Design review of a minibinder against a pentapeptide repeat protein

The target is a pentapeptide repeat-containing protein from Actinomycetes, possibly a single domain of it.

Target sequence: MKTDEAVLRQGPTEWNAYVRGRKAEGVRADLRDASLSGADLSGADLSHADLRGAVLTGSYMMSADLRGADLDGADLSEAYLIRADLANSRLVGAVLEGADLSGADLTGARLDPSFARSQVISDILTIWPD

The site consists mostly of loops, where hydrophobic side chains lie among serines, glycines and charged residues. The binder has 70 residues in three helices.

Starting binder sequence: PSEREVILAEVSLLERIAGHARKFSEEEKAELREDVIELGEKVLRANLTEEERDRALEALFEAFMRIARS

Backbone model:
């Protein structure tokens, strides 16, 4: 297990303190292929993280900061992304079946919007990319 | 959407988040409680019916208490 994954599994409080130091040093979080099913990540600072292929099935990412994160090929099935900030993220090939994007910001996100809308829970507050 | 629709949707969203409050850190819970207070101020100033305002304020009070107890 990579160090970043191990710290993130301790929870968002520990992660946010840890990643603040890493970002001050210009180091990008490496969470590729991380096993995070059902993880408690609400409020976590995952901005610009490399989450390609991560398994985030059923995870709690309410109000998480995912700006600029790379989620290509990630499994977000049934994830709680309520009020998450996904601006400028990459979601190409991500699995979104049953994910809750109510209130989420997808401005500039890279995905197929018509396909994503058919799979997710969303509301009038969800901001979709052009 | 109208200001009214946005405010009522925000109340509903905070209600749902409050149901999962234990998933947040103490710092995030403090921020959520402040968000509830700020939305309550918007509800008081918004052009809502009396019924809408009363229901929204009740929902926000309950959300605040759920977060505080978690």

Every structure and binding outcome here is computed from a model of the interface, and none is measured.

In the starting model, binder helix 1 runs from target Ile124 and Leu125, past Ile82 and Arg83, to Tyr60 and Met62. Binder Arg16, Lys23 and Asp35 form salt bridges with target Asp100, Asp40 and Arg83, respectively. Each variant is built on and compared with the reference, meaning the best design so far.

If the binder takes on Asp35Leu, its engagement with the target is predicted to be severely impaired. Asp35, on helix 2, pairs with target Arg83, whereas leucine only grazes that residue. The likely cost is the loss of a negative partner for the arginine. The starting design remains the reference.

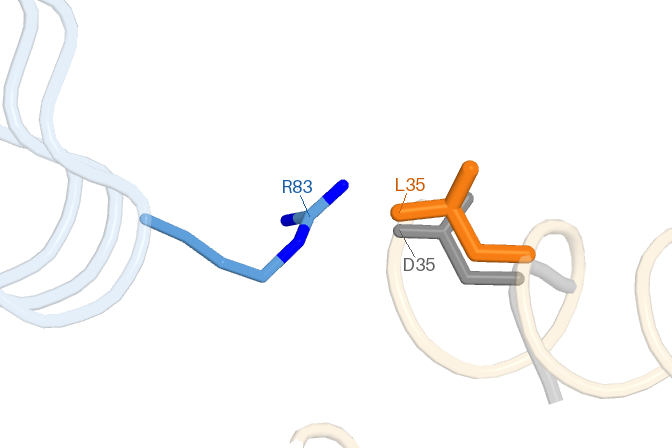
Binder Asp35Leu beside target Arg83, with the old side chain in gray, the new one in orange and the target residue in blue. Here and below, any dashes link polar atoms that lie close in one sampled model; the discussion ignores those that don't recur across predictions.

With Ala63Ser, the complex is expected to form about as readily. Neither side chain at this helix 3 position keeps in contact with the target, so the added hydroxyl has no partner there. Binder Leu13 picks up target Leu125 without evident benefit, and the mutation is not kept.

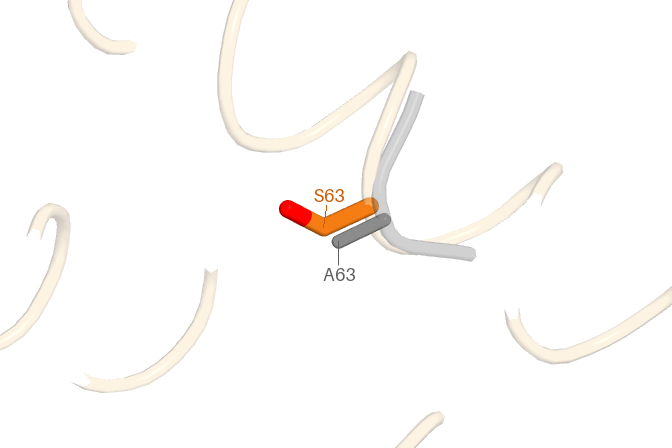
Binder Ala63Ser, with no target residue near enough to draw.

The predicted binding call for Glu28Phe is a gain. The helix 2 glutamate rests against target Gly43 alone, while phenylalanine covers Ser42, Gly43, Met62 and Ser63. A flat, nonpolar ring probably suits this patch of small residues and methionine better than a carboxylate does. Elsewhere, binder Val6 and Leu13 gain contact with target Leu125, and binder Ile17 with target Met62. This variant becomes the reference.

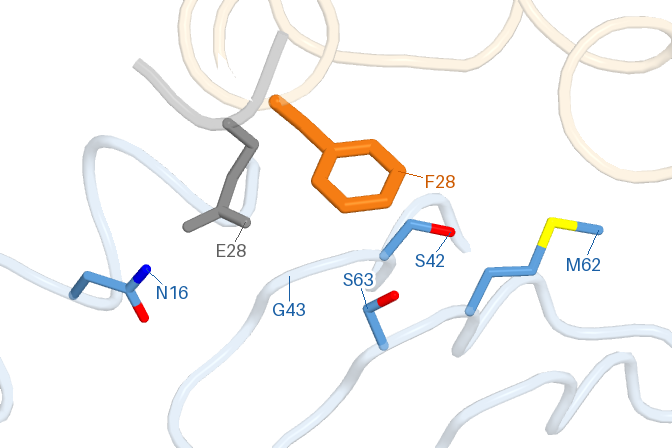
Binder Glu28Phe with target Asn16, Ser42, Gly43, Met62 and Ser63.

The modeled interaction between the target and the Ala9Leu variant suffers. Both residues at this helix 1 position lie against target Ile124 and Leu125, and binder Pro1 gains contact with Ile124 in the variant. Leucine reaches no new partner, which suggests that alanine's methyl group already fills the available space. Ala9 stays.

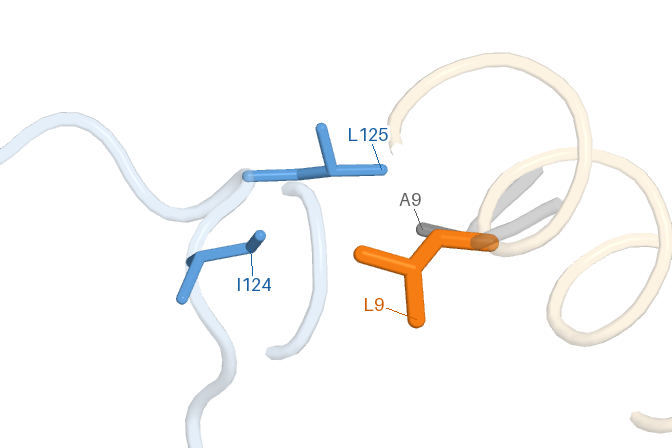
Binder Ala9Leu with target Ile124 and Leu125.

Introducing Lys23Tyr is expected to impair engagement. In the reference, this helix 1 lysine leans on target Tyr60, and tyrosine does the same, so the contacts do not explain the loss. The positive charge may be useful near target Asp40, although the salt bridge of the starting model is not evident in this reference. Lys23 is retained.

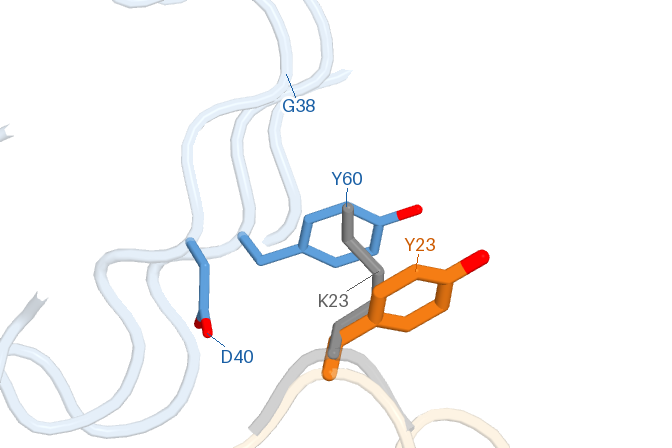
Binder Lys23Tyr with target Gly38, Asp40 and Tyr60.

If the binder undergoes Glu10Tyr and Asp35Glu together, the complex is predicted to form much less readily. On helix 1, Glu10 brushes target Leu125, and tyrosine brushes both Leu125 and Arg83. At binder position 35, glutamate keeps the salt bridge to target Arg83 despite its extra methylene. This variant alone cannot apportion the loss, and neither mutation is kept.

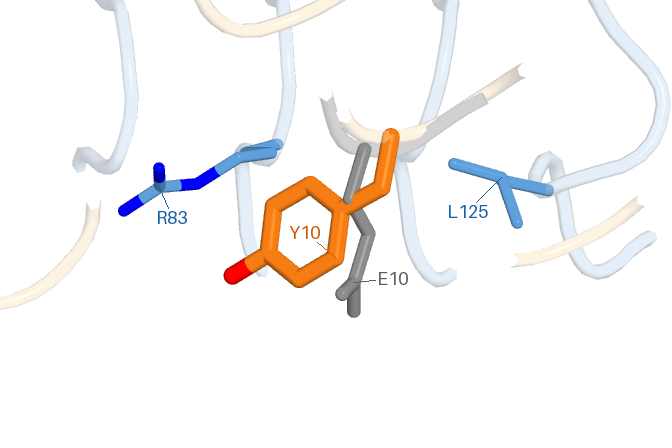
Binder Glu10Tyr in the double variant, with target Arg83 and Leu125.

The computed binding call for Glu10Tyr alone is a large loss. Tyrosine now settles against target Leu125, which glutamate only skims, so the closer contact does not account for the result. Ring bulk or the removal of a negative charge near target Arg83 may be responsible. This mutation could explain the preceding loss by itself, leaving the effect of Asp35Glu unresolved. Glu10 stays.

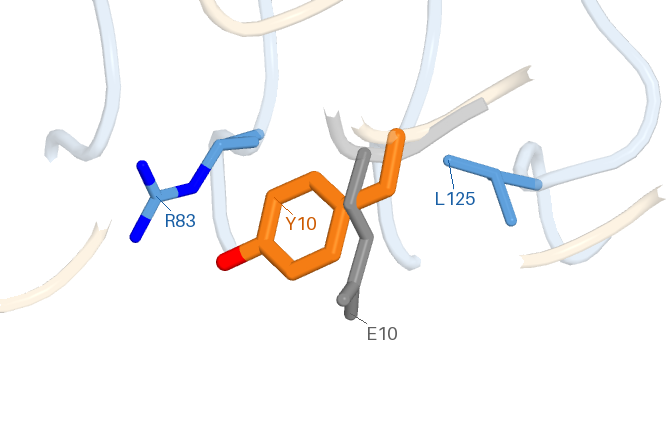
Binder Glu10Tyr as a single mutation, with target Arg83 and Leu125.

With Val6Tyr and Ala9Met, the predicted interaction suffers badly. Both helix 1 positions keep their target partners, Leu125 for position 6 and Ile124 and Leu125 for position 9. Farther along, binder His20 loses contact with target Tyr60. The larger side chains may shift the helix, though neither can be blamed individually. The reference is unchanged.

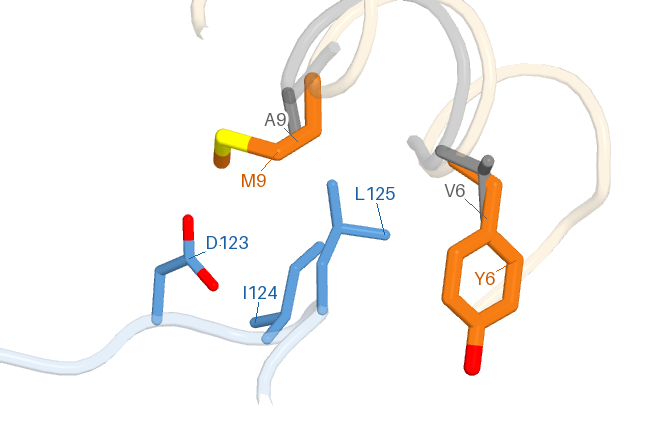
Binder Val6Tyr and Ala9Met with target Asp123, Ile124 and Leu125.

If the binder takes on Glu5Val and Ser25Ile, its engagement is expected to be greatly impaired. In the reference, Glu5 on helix 1 lightly touches target Ile124, and Ser25 in the following loop lightly touches target Pro12 and Thr13. The variant cannot be placed reliably on the target, so there are no new contacts to interpret. Both mutations replace polar residues with branched hydrophobic ones, and both are dropped.

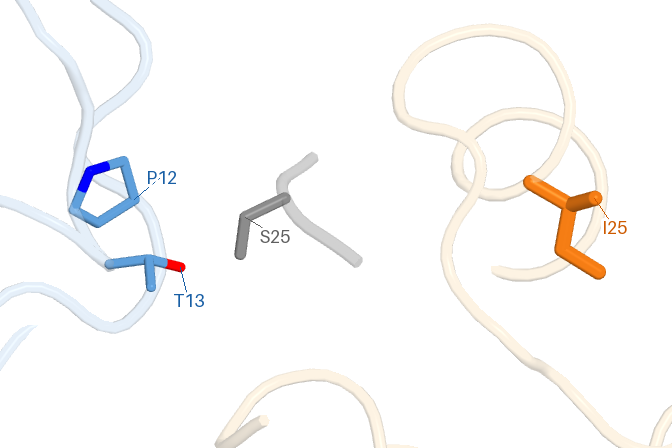
Binder Ser25Ile, with the variant laid onto the reference pose, beside target Pro12 and Thr13.

With Arg16Lys, the complex is predicted to form more readily. Lysine preserves this helix 1 position's salt bridge to target Asp100 and hydrogen bond to Ser102, and it also lies against Ile82. Its slimmer end may let the aliphatic chain approach the isoleucine while the amine serves the polar partners. This variant becomes the reference.

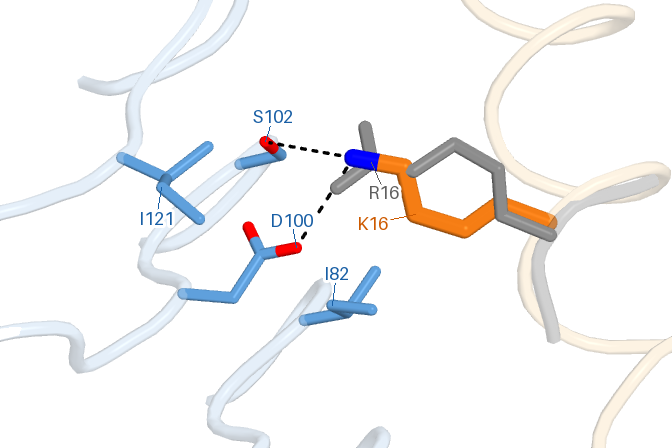
Binder Arg16Lys with target Ile82, Asp100, Ser102 and Ile121.

The predicted binding call for Phe24Met with Met65Glu is a gain. Phe24, in the loop after helix 1, sits against target Ser42 and Met62, whereas methionine makes only glancing contact with Asp40 and Met62. Position 65, on helix 3, has no lasting target contact before or after. The contacts do not explain the gain, and neither mutation is isolated. Both pass into the reference.

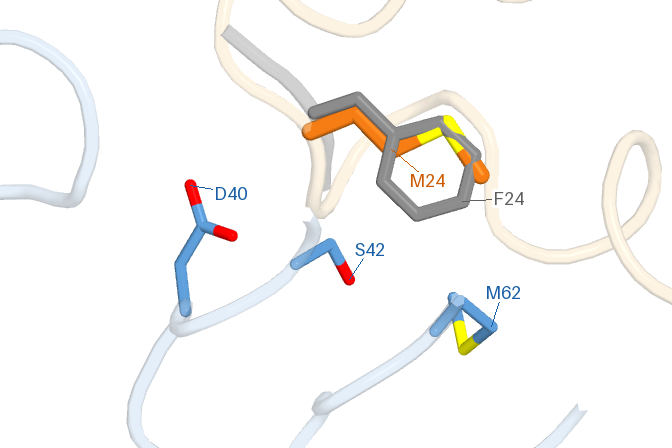
Binder Phe24Met with target Asp40, Ser42 and Met62.

The modeled interaction between the target and the Gly19Arg variant is essentially unaffected. Although position 19 lies on helix 1, neither glycine nor arginine holds a contact with the target, which probably explains why the added length and charge matter little. Gly19 stays.

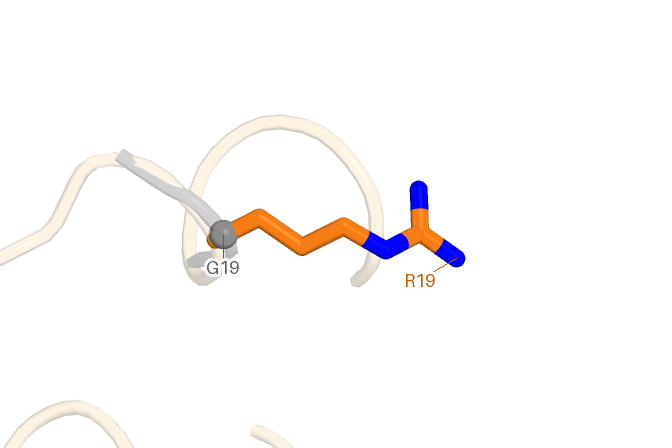
Binder Gly19Arg, with no target residue near enough to draw.

Introducing Ala9Ile is predicted to impair engagement. Isoleucine meets target Ile124 and Leu125 just as alanine does, and binder Pro1 again gains contact with Ile124. The result echoes leucine and is consistent with the methionine-containing pair, suggesting that helix 1 passes too close to the target here for a large side chain. Alanine is retained.

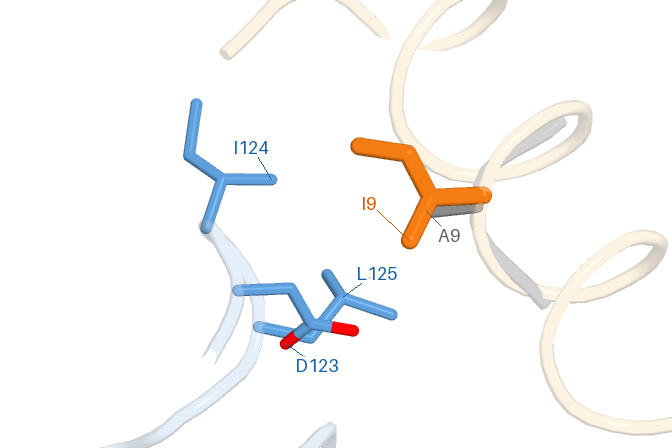
Binder Ala9Ile with target Asp123, Ile124 and Leu125.

If the binder undergoes Leu13Met, the complex is expected to form about as readily. Leu13, in the middle of helix 1, contacts target Arg83, Ser102 and Leu125. Methionine keeps these and adds Ile82 and Gly103, but the cost of ordering a more flexible chain may offset its wider reach. The reference keeps leucine.

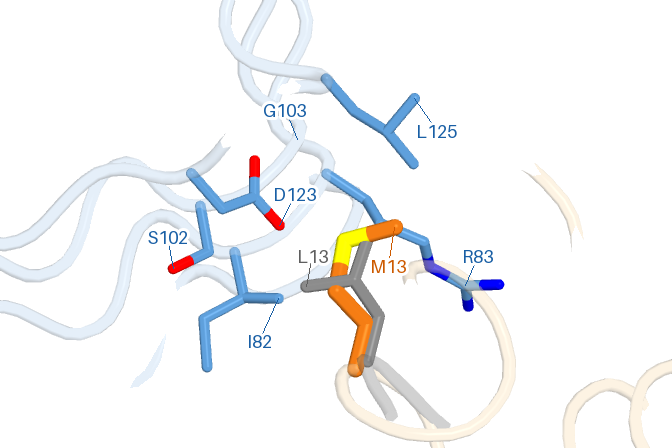
Binder Leu13Met with target Ile82, Arg83, Ser102, Gly103, Asp123 and Leu125.

The computed binding call for Met24Thr is a gain. Methionine skims target Asp40 and Met62, and threonine touches these and Ser42 just as lightly. Binder Leu13 also gains contact with target Gly103. A small polar residue may suit the binder loop and the nearby aspartate and serine, an inference compatible with the earlier replacement of phenylalanine. Thr24 enters the reference.

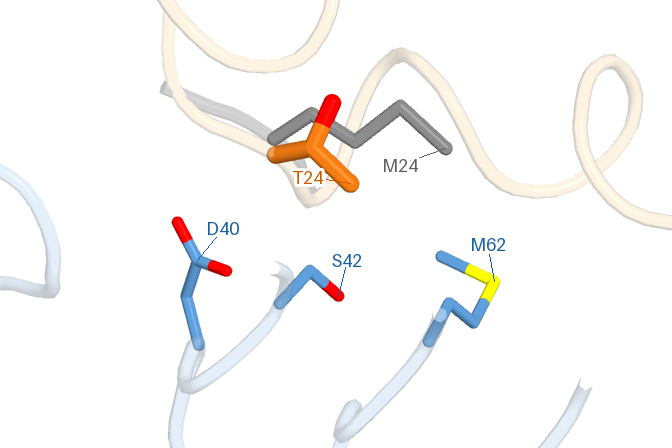
Binder Met24Thr with target Asp40, Ser42 and Met62.

For Leu13Val, the predicted interaction is about the same. In this reference, leucine lies against target Ile82, Arg83, Ser102 and Gly103. The shorter valine retains only Arg83 and Ser102, while binder Pro1 gains target Ile124. Position 13 thus appears to accept hydrophobic residues of different sizes. The mutation is not kept.

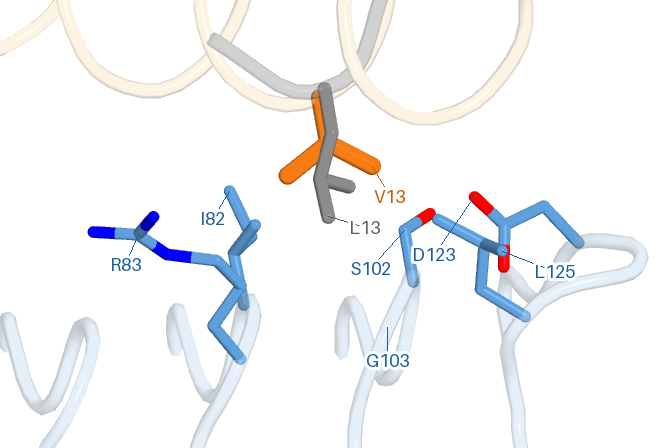
Binder Leu13Val with target Ile82, Arg83, Ser102, Gly103, Asp123 and Leu125.

If the binder takes on Glu10Asp, its engagement is expected to be preserved. Both acids only graze target Leu125, and binder Leu13 trades target Ile82 for Leu125. Set beside the tyrosine result, this suggests that position 10 prefers negative charge, modest size or both. The reference stands.

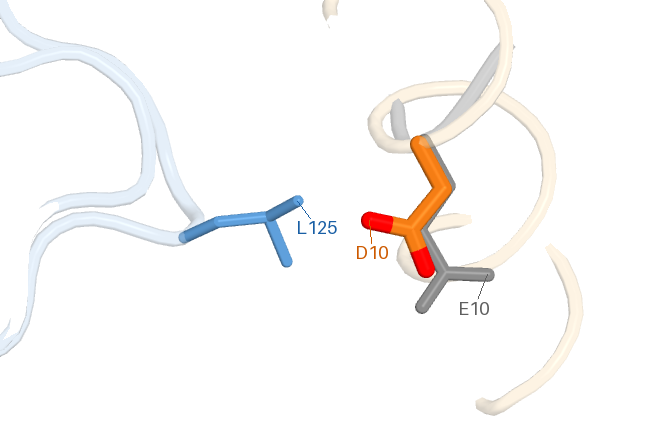
Binder Glu10Asp with target Leu125.

The best design overall carries Arg16Lys, Phe24Thr, Glu28Phe and Met65Glu. It is predicted to bind far better than the starting design, and its interface is modeled with confidence.

Final binder sequence: PSEREVILAEVSLLEKIAGHARKTSEEFKAELREDVIELGEKVLRANLTEEERDRALEALFEAFERIARS

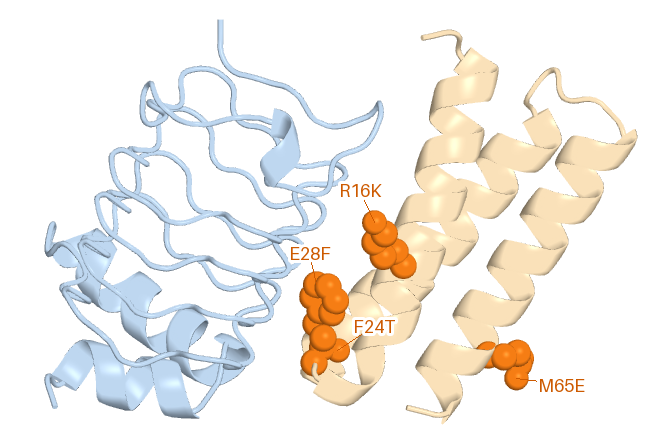
The final complex, with the target in pale blue, the binder in pale orange and side chains that differ from the start as orange spheres.

Against this target, the predictions favor a closely seated helix 1 with a hydrophobic face. Binder Ala9 stays small against target Ile124 and Leu125, while leucine, methionine or valine serves at position 13, over target Arg83 and Ser102. Binder Ile17 covers target Met62, Ile82 and Arg83, and binder His20 meets target Tyr60, Met62 and Tyr80, though neither position is varied here. On helix 2, phenylalanine is favored at position 28, across target Ser42, Gly43, Met62 and Ser63.

Around that face, the predictions favor lysine at binder position 16 for target Asp100 and Ser102, aspartate at 35 for target Arg83, lysine at 23 beside target Tyr60, and a small polar threonine at 24. In the final model, binder Ser25 also makes a backbone hydrogen bond to target Asp40, and binder Glu27 a hydrogen bond to target Thr13. The changes to avoid are added bulk at position 9, tyrosine at 10 or 23, removal of the charge at 35, and the combination of hydrophobic residues at 5 and 25.